The target is the S23 ribosomal protein from the PVC group.

Target sequence: MTQGYRQLEVWKQGKQIAVQIYRITNGPPWDRDWGLRDQVRRAAVSIPSNIGEGDARGSNRDSIRFFRIALGSLAELETQLEIAQEIGYLPPDQLRQLAVDLQLLGARLGALIRSRSDT

Starting nanobody, numbered sequentially rather than by an antibody scheme: EVQLVESGGGLVQAGGSLRLFCAASGFTVEGYLIAWLRQAPGKRREWVALIDERDGPIYADSVKDRFTISRDNAKNTVSLQMNSLKPEDTAIYFCARQTNGLLTLWGQGTQVTVSS

In silico complex, binder last:
């Protein structure tokens, strides 16, 4: 049961995005802005963590609550990445790639929420 | 060696239809998430539709009920049927494959232009 969320595509996507965020934020210029670095990493890790916790819950209502928290963290991360790009920490091409991956994650997570709401 | 190639773009009048194709070589589409995305001039790239083996198709709200994504395993293609086209659908359309949770393989794109 607790390992079932590892089969969810949204969990896999969220985990890989979090890993990518750690790789991107390792080194300059992020070394000198620990505040923003810690915020993007926390938001990124929160996404797969809340997906996993939601899937492990015993009711659809509880599951959806955690999935919505994950959606909130996704929006937070998107905001922080746009800020990072505008202050020169993140190349525009890299933001563009991350943005489409986050869009797909949001779409799949939204579909999961709708599926759990109907049952 | 591994690539995606889009085709089927063109000029069409509003209300018309087009069918785009995404042909894969070097791998089979059946085992992967394939997405269609589009980018209009001066705008951010946005996703349009996705399909994979496990989950049913998912569409962006702006194209829901007008576009249909489908997979043809025999021809190793993913297609996008676009109906009731509007000028705001004008964009370069790309297909992309997800690997390890990220979109990593992209086609070169095909232009769709919808005239008033």
């Amino acid at each position: 049961m607790t390992q079932g969320y590892r089969q969810l595509e949204v969990w896999k996507q969220g985990k890989q995005i979090a890993v990518q965020i750690y790789r991107i934020t390792n080194g300059p210029p992020w070394d000198r802005d620990w505040g923003l670095r810690d915020q993007v990493r926390r938001a990124a890790v929160s996404i797969p963590s809340n997906i996993g916790e939601g899937d492990a819950r015993g009711s659809n209502r509880d599951s959806i609550r955690f999935f919505r928290i994950a959606l909130g963290s996704l929006a937070e991360l998107e905001t922080q990445l746009e800020i990072a790009q505008e202050i020169g920490y993140l190349p525009p091409d890299q933001l563009r790639q991350l943005a489409v991956d986050l869009q797909l994650l949001g779409a799949r997570l939204g579909a999961l929420i709708r599926s759990r709401s109907d049952t | 060696e591994v690539q995606l190639v889009e085709s089927g773009g063109g000029l069409v009048q509003a209300g018309g239809s087009l069918r785009l194709f995404c042909a894969a070589s070097g791998f089979t589409v059946e085992g992967y998430l394939i997405a269609w995305l589009r980018q209009a001039p001066g705008k951010r790239r946005e996703w349009v539709a996705l399909i994979d083996e496990r989950d049913g198709p998912i569409y962006a709200d702006s194209v829901k009920d007008r576009f249909t994504i489908s997979r043809d395993n025999a021809k190793n293609t993913v297609s996008l049927q676009m109906n009731s086209l509007k000028p705001e659908d004008t964009a370069i359309y790309f297909c992309a494959r997800q690997t390890n949770g990220l979109l990593t393989l992209w086609g070169q794109g095909t232009q769709v232009t919808v005239s008033s």

All structures and binding effects described here were computed, and none was measured.

## Mutant 1: positions 98 and 103

In CDR3, Q was changed to L at position 98 and L to I at position 103. Q98 had grazed target E9, Q13, L104 and R108. L103 had rested on target V100 and L104, its backbone hydrogen-bonded to target Q97 and D101.

The pair seemed to diminish predicted affinity sharply. No reliable binding mode emerged, so neither mutation could be singled out.

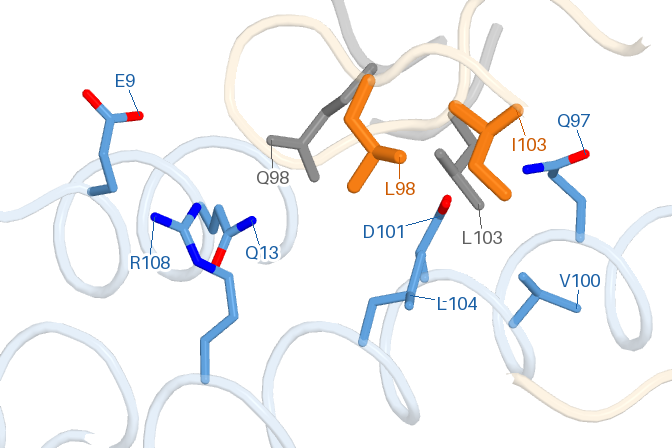
L103I and Q98L near target Q97, V100, D101 and L104, with old side chains gray, new ones orange and target residues blue. Each close-up shows one of several predicted models, with close polar atoms joined by dashes; only those that persist from model to model count as bonds in the text.

## Mutant 2: positions 33, 52 and 55

This mutant changed L to F at position 33 in CDR1, and D to Y at 52 and D to N at 55 in CDR2. L33 had leaned on target R108, with which both aspartates formed salt bridges.

When introduced into the binder, these mutations greatly impaired predicted binding. The complex could not be modelled with confidence. Removing both negative charges beside the arginine may have contributed.

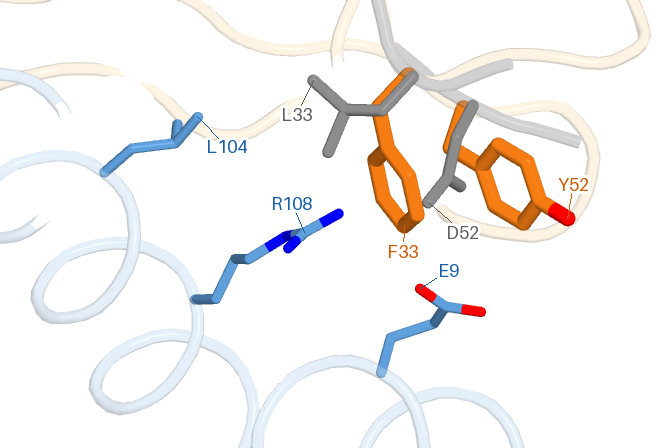
L33F and D52Y with target E9, L104 and R108.

## Mutant 3: positions 29, 52 and 101

The mutations were V to F at position 29, D to F at 52 and G to N at 101. V29, in CDR1, had no lasting target contact, D52 paired with target R108, and G101, in CDR3, brushed target Q13.

The result was probably a better binder, and it became the parent. N101 hydrogen-bonded to target E9 and lay against K12 and Q13. F52 traded the salt bridge for contact with target E9, F29 made no steady contact, and binder R54 lost its hydrogen bond to the backbone of target Q7. An amide plausibly suited this polar patch, although its contribution was not isolated.

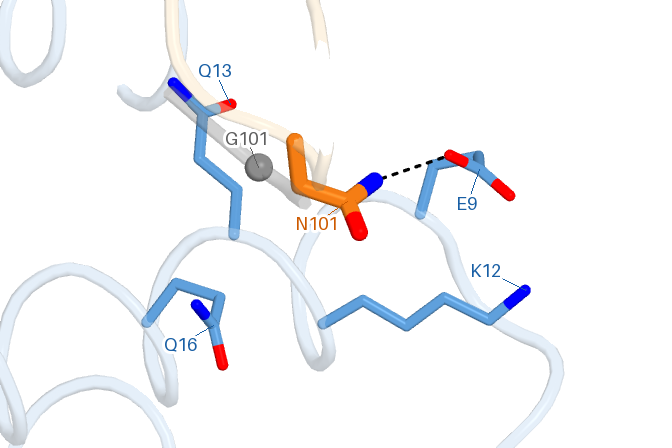
G101N with target E9, K12, Q13 and Q16.

## Mutant 4: positions 52, 102 and 103

F became Y at position 52, L became M at 102, and L became P at 103. F52 had touched target E9, and L102, in CDR3, target Q16 and D101. L103 still made its backbone hydrogen bonds.

The prediction classed this mutant as strongly affinity-reducing. The binder shifted: Y52 and P103 only skimmed the target, M102 lost steady contact, and binder R45, W47 and N101 also gave up contacts. Proline has no backbone NH to donate, which may have helped dislodge the loop.

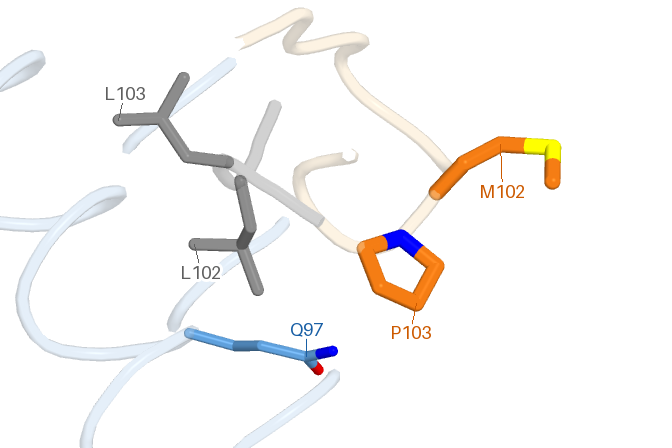
L103P and L102M near target Q97, with the parent superimposed on the new pose.

## Mutant 5: positions 33, 50 and 102

The changes were L to I at position 33, L to F at 50 in CDR2, and L to A at 102. L33 and L50 had covered target L104 and R108, while L102 met target Q16 and D101.

Probably, these mutations left the binder holding the target far less tightly. No dependable pose was found. All the replacements were nonpolar, suggesting that shape and size mattered.

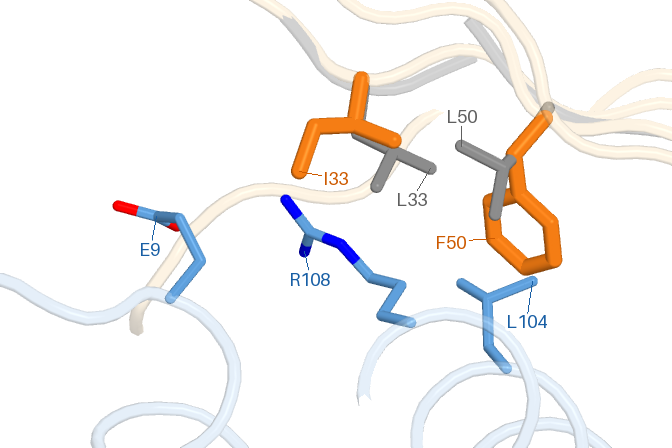
L33I and L50F with target E9, L104 and R108, overlaid on the parent's pose.

## Mutant 6: positions 52 and 98

F was replaced by S at position 52 and Q by F at 98. F52 had rested on target E9, and Q98 had lightly touched target Q13, L104 and R108.

This combination seemed to lower predicted affinity greatly. F98 settled on target L104, S52 made no steady contact, and binder R54 and N101 gained polar contacts. However, framework W47 lost its hold on target Q103 and L104, and L50 left target R108. The new ring may have competed with W47 for the target leucine.

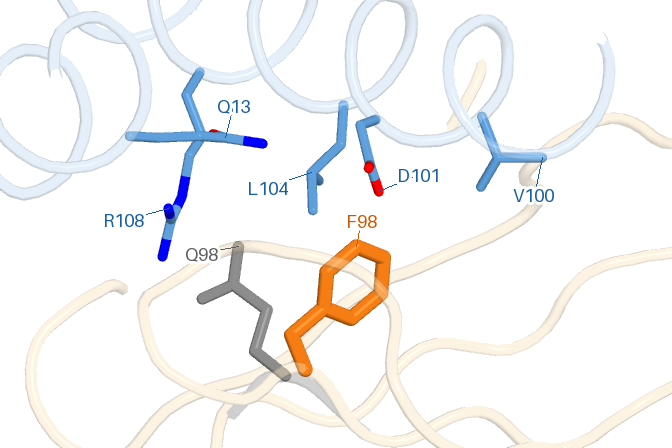
Q98F with target Q13, V100, D101, L104 and R108.

## Mutant 7: positions 101 and 103

N became W at position 101 and L became E at 103. N101 had hydrogen-bonded to target E9, and L103 had lain on target V100 and L104.

In this parent, the pair severely impaired predicted binding and gave no trustworthy pose. Tryptophan may have been too bulky for the polar patch, but the glutamate's effect could not be separated.

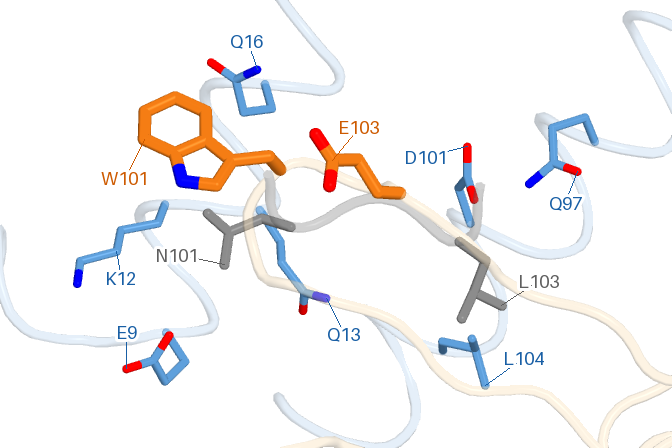
N101W and L103E with target E9, K12, Q13, Q97, D101 and L104.

## Mutant 8: positions 52 and 102

The mutations were F to Y at position 52, which touched target E9, and L to S at 102, which touched target Q16 and D101.

This was probably a much worse binder, and its placement was uncertain. Serine offered little of leucine's surface, a possible cause, though tyrosine could also have interfered.

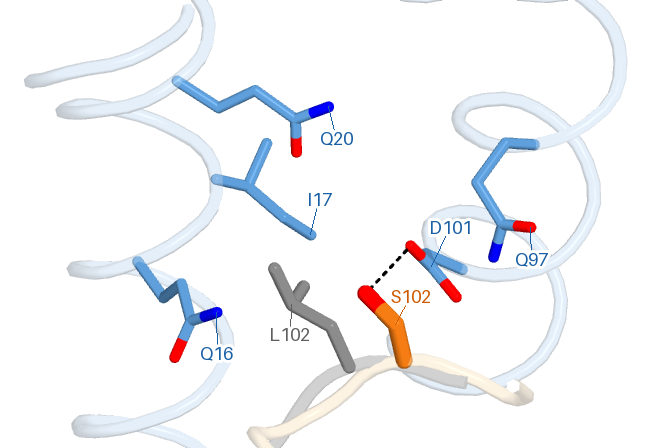
L102S with target Q16, I17, Q20, Q97 and D101.

## Mutant 9: positions 33, 101 and 103

L became H at position 33, N became Y at 101, and L became P at 103. L33 had contacted target L104 and R108; N101, target E9, K12 and Q13; and L103, target Q97, V100, D101 and L104.

The computed verdict was strongly affinity-reducing, with no reliable pose. Disturbing CDR1 and CDR3 together left the cause unresolved.

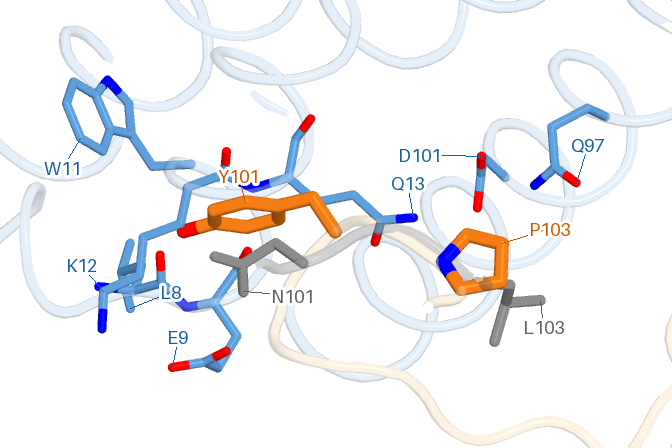
N101Y and L103P with target E9, K12, Q13, Q97 and D101, overlaid on the parent's pose.

## Mutant 10: positions 100 and 101

In CDR3, N was changed to S at position 100 and N to L at 101. N100 had only grazed target Q16, whereas N101 hydrogen-bonded to target E9.

These mutations probably left the binder attached far more weakly. No convincing complex was obtained. Leucine resembles asparagine in size but its side chain cannot hydrogen-bond, which may have mattered among these polar residues.

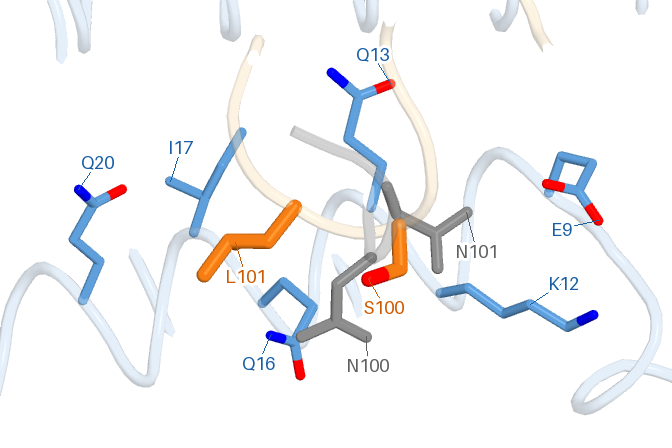
N101L and N100S with target E9, K12, Q13 and Q16, overlaid on the parent's pose.

## Mutant 11: positions 56 and 103

G became E at position 56, a CDR2 site without steady target contact. L became V at 103, where leucine had reached target V100 and L104.

The pair seemed to enhance predicted affinity and was carried forward. V103 kept the backbone hydrogen bonds and the contact with target V100, while binder A35, in CDR1, now met target L104. Binder R45 left target V100, and E56 made no lasting contact. The shorter side chain may have let the binder reseat, but the contacts did not clearly explain the gain.

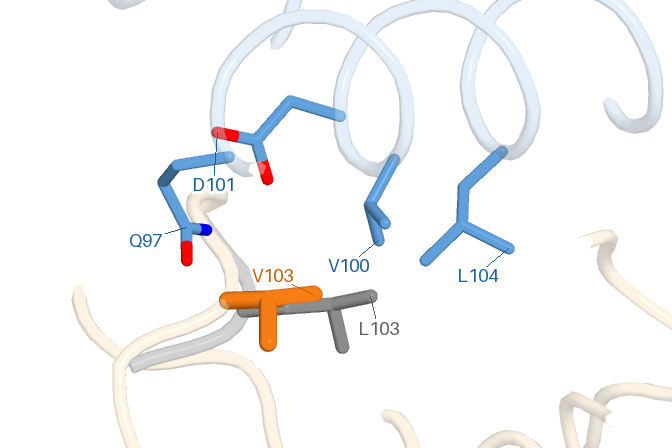
L103V with target Q97, V100, D101 and L104.

## Mutant 12: positions 50 and 52

The CDR2 changes were L to I at position 50 and F to H at 52. L50 now only brushed target L104, A107 and R108, and F52 lay against target E9.

Introduced together, they impaired predicted binding, and the parent was kept. I50 pressed on target L104 and H52 still touched E9, so the contacts offered no clear explanation.

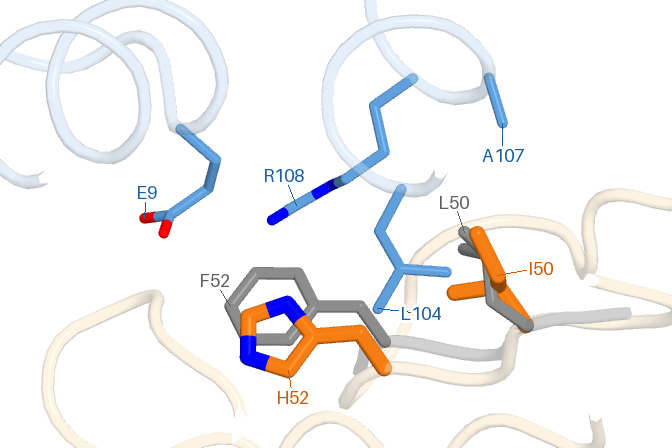
L50I and F52H with target E9, L104, A107 and R108.

## Mutant 13: positions 33 and 52

L became T at position 33 and F became N at 52. These residues had rested on target R108 and E9, respectively.

This was probably a worse binder. T33 and binder Q98 hydrogen-bonded to target R108, but N52 had no steady contact and binder E53 approached the like-charged target E9. The new hydrogen bonds perhaps did not repay the lost packing.

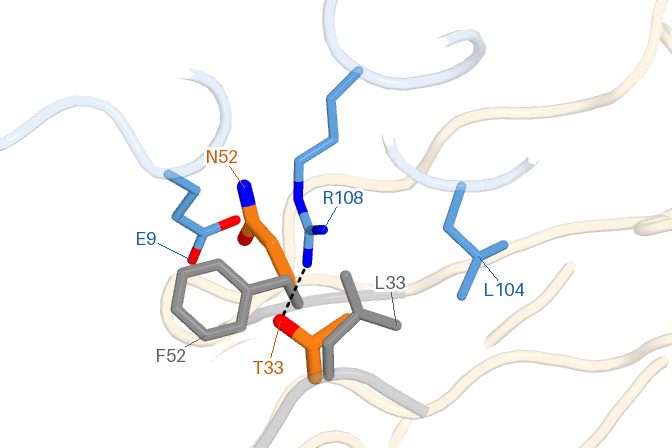
L33T and F52N with target E9, L104 and R108.

## Mutant 14: positions 52 and 103

F was returned to D at position 52, and V was changed to D at 103. F52 had touched target E9. V103 had contacted target V100 and hydrogen-bonded through its backbone to target Q97 and D101.

The prediction classed the mutant as affinity-enhancing, making it the new parent. D52 only grazed target R108, D103 had no steady contact, and N101 lost target E9, K12 and Q13. Binder E53 formed a salt bridge with target R108 and lay against E9 despite their like charges. The gain may have come from this rearrangement more than from direct contacts by either aspartate.

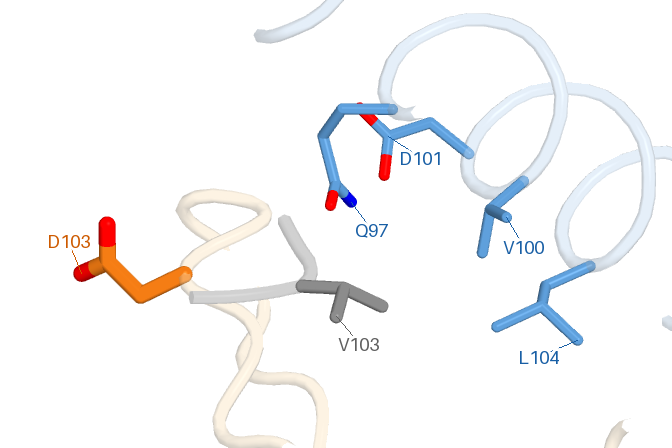
V103D with target Q97, V100, D101 and L104.

## Mutant 15: positions 35 and 102

A became Y at position 35 and L became T at 102. A35 had touched target L104, and L102 now nestled among target Q13, Q16, I17 and D101.

Probably, the pair left the binder gripping far less tightly. No pose was well supported. Tyrosine may have crowded a space that suited alanine, while threonine may have underfilled leucine's site.

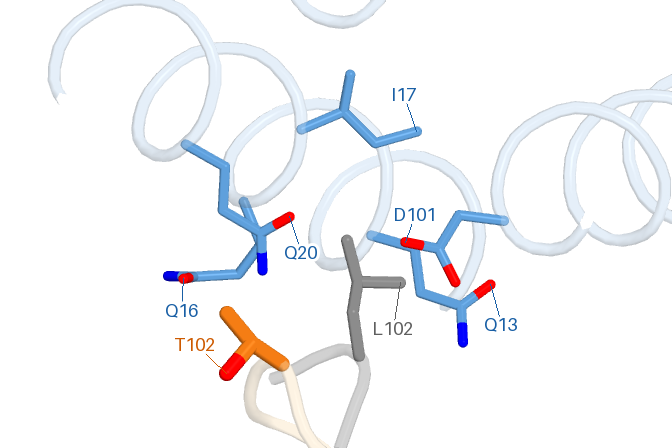
L102T with target Q13, Q16, I17, Q20 and D101, overlaid on the parent's pose.

## Mutant 16: positions 33, 53 and 102

The mutations were L to E at position 33, E to Q at 53 in CDR2, and L to H at 102. L33 and E53 had flanked target R108, with E53 also beside target E9. L102 had contacted target Q13, Q16, I17 and D101.

The set seemed to diminish predicted affinity greatly, leaving the binding mode unresolved. Losing a salt bridge and replacing both leucines with polar residues could each have contributed.

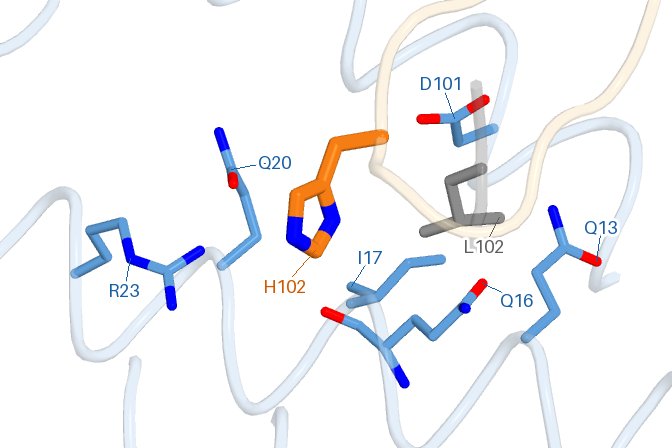
L102H with target Q13, Q16, I17, Q20, R23 and D101.

## What the predictions favor

Mutant 14 was the best overall, with a confidently modelled interface and far better predicted binding than the start. Its net changes were V to F at position 29, G to E at 56, G to N at 101 and L to D at 103.

Final sequence: EVQLVESGGGLVQAGGSLRLFCAASGFTFEGYLIAWLRQAPGKRREWVALIDERDEPIYADSVKDRFTISRDNAKNTVSLQMNSLKPEDTAIYFCARQTNNLDTLWGQGTQVTVSS

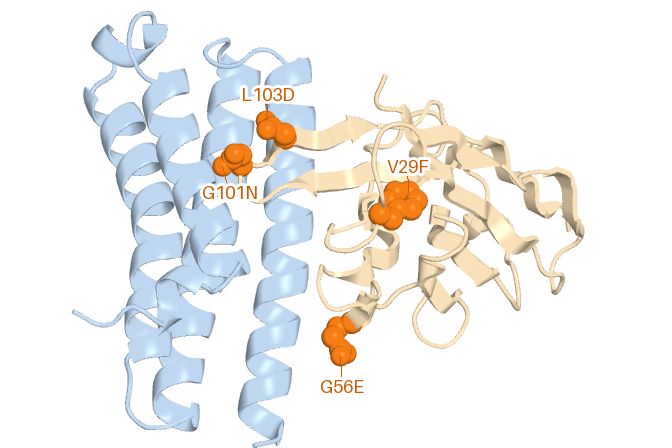
The final complex, with the target pale blue, the binder pale orange and side chains differing from the start as orange spheres.

The predictions favored nonpolar cover for the target helix bearing V100, L104, A107 and A111, supplied by binder A35, L37, W47, I58 and W106. They also favored complementary charges: binder R44 paired with target E82, and binder E53 with target R108, which L33 lay against.

In CDR3, the favored arrangement was leucine at 102, against target Q13, Q16, I17 and D101, with polar neighbors. Binder Q98 hydrogen-bonded to target Q13 and D101, N100 to target E9, and T104 to target Q97. Binder position 103 tolerated leucine, valine or aspartate and ultimately needed no steady contact.

The predictions disfavored mutants that replaced binder L33, L50, Q98 or L102, or that introduced a ring at 35, tyrosine at 52, a large hydrophobic residue at 101 or proline at 103. Because every mutation was tested alongside others, these warnings apply most firmly to the combinations tried.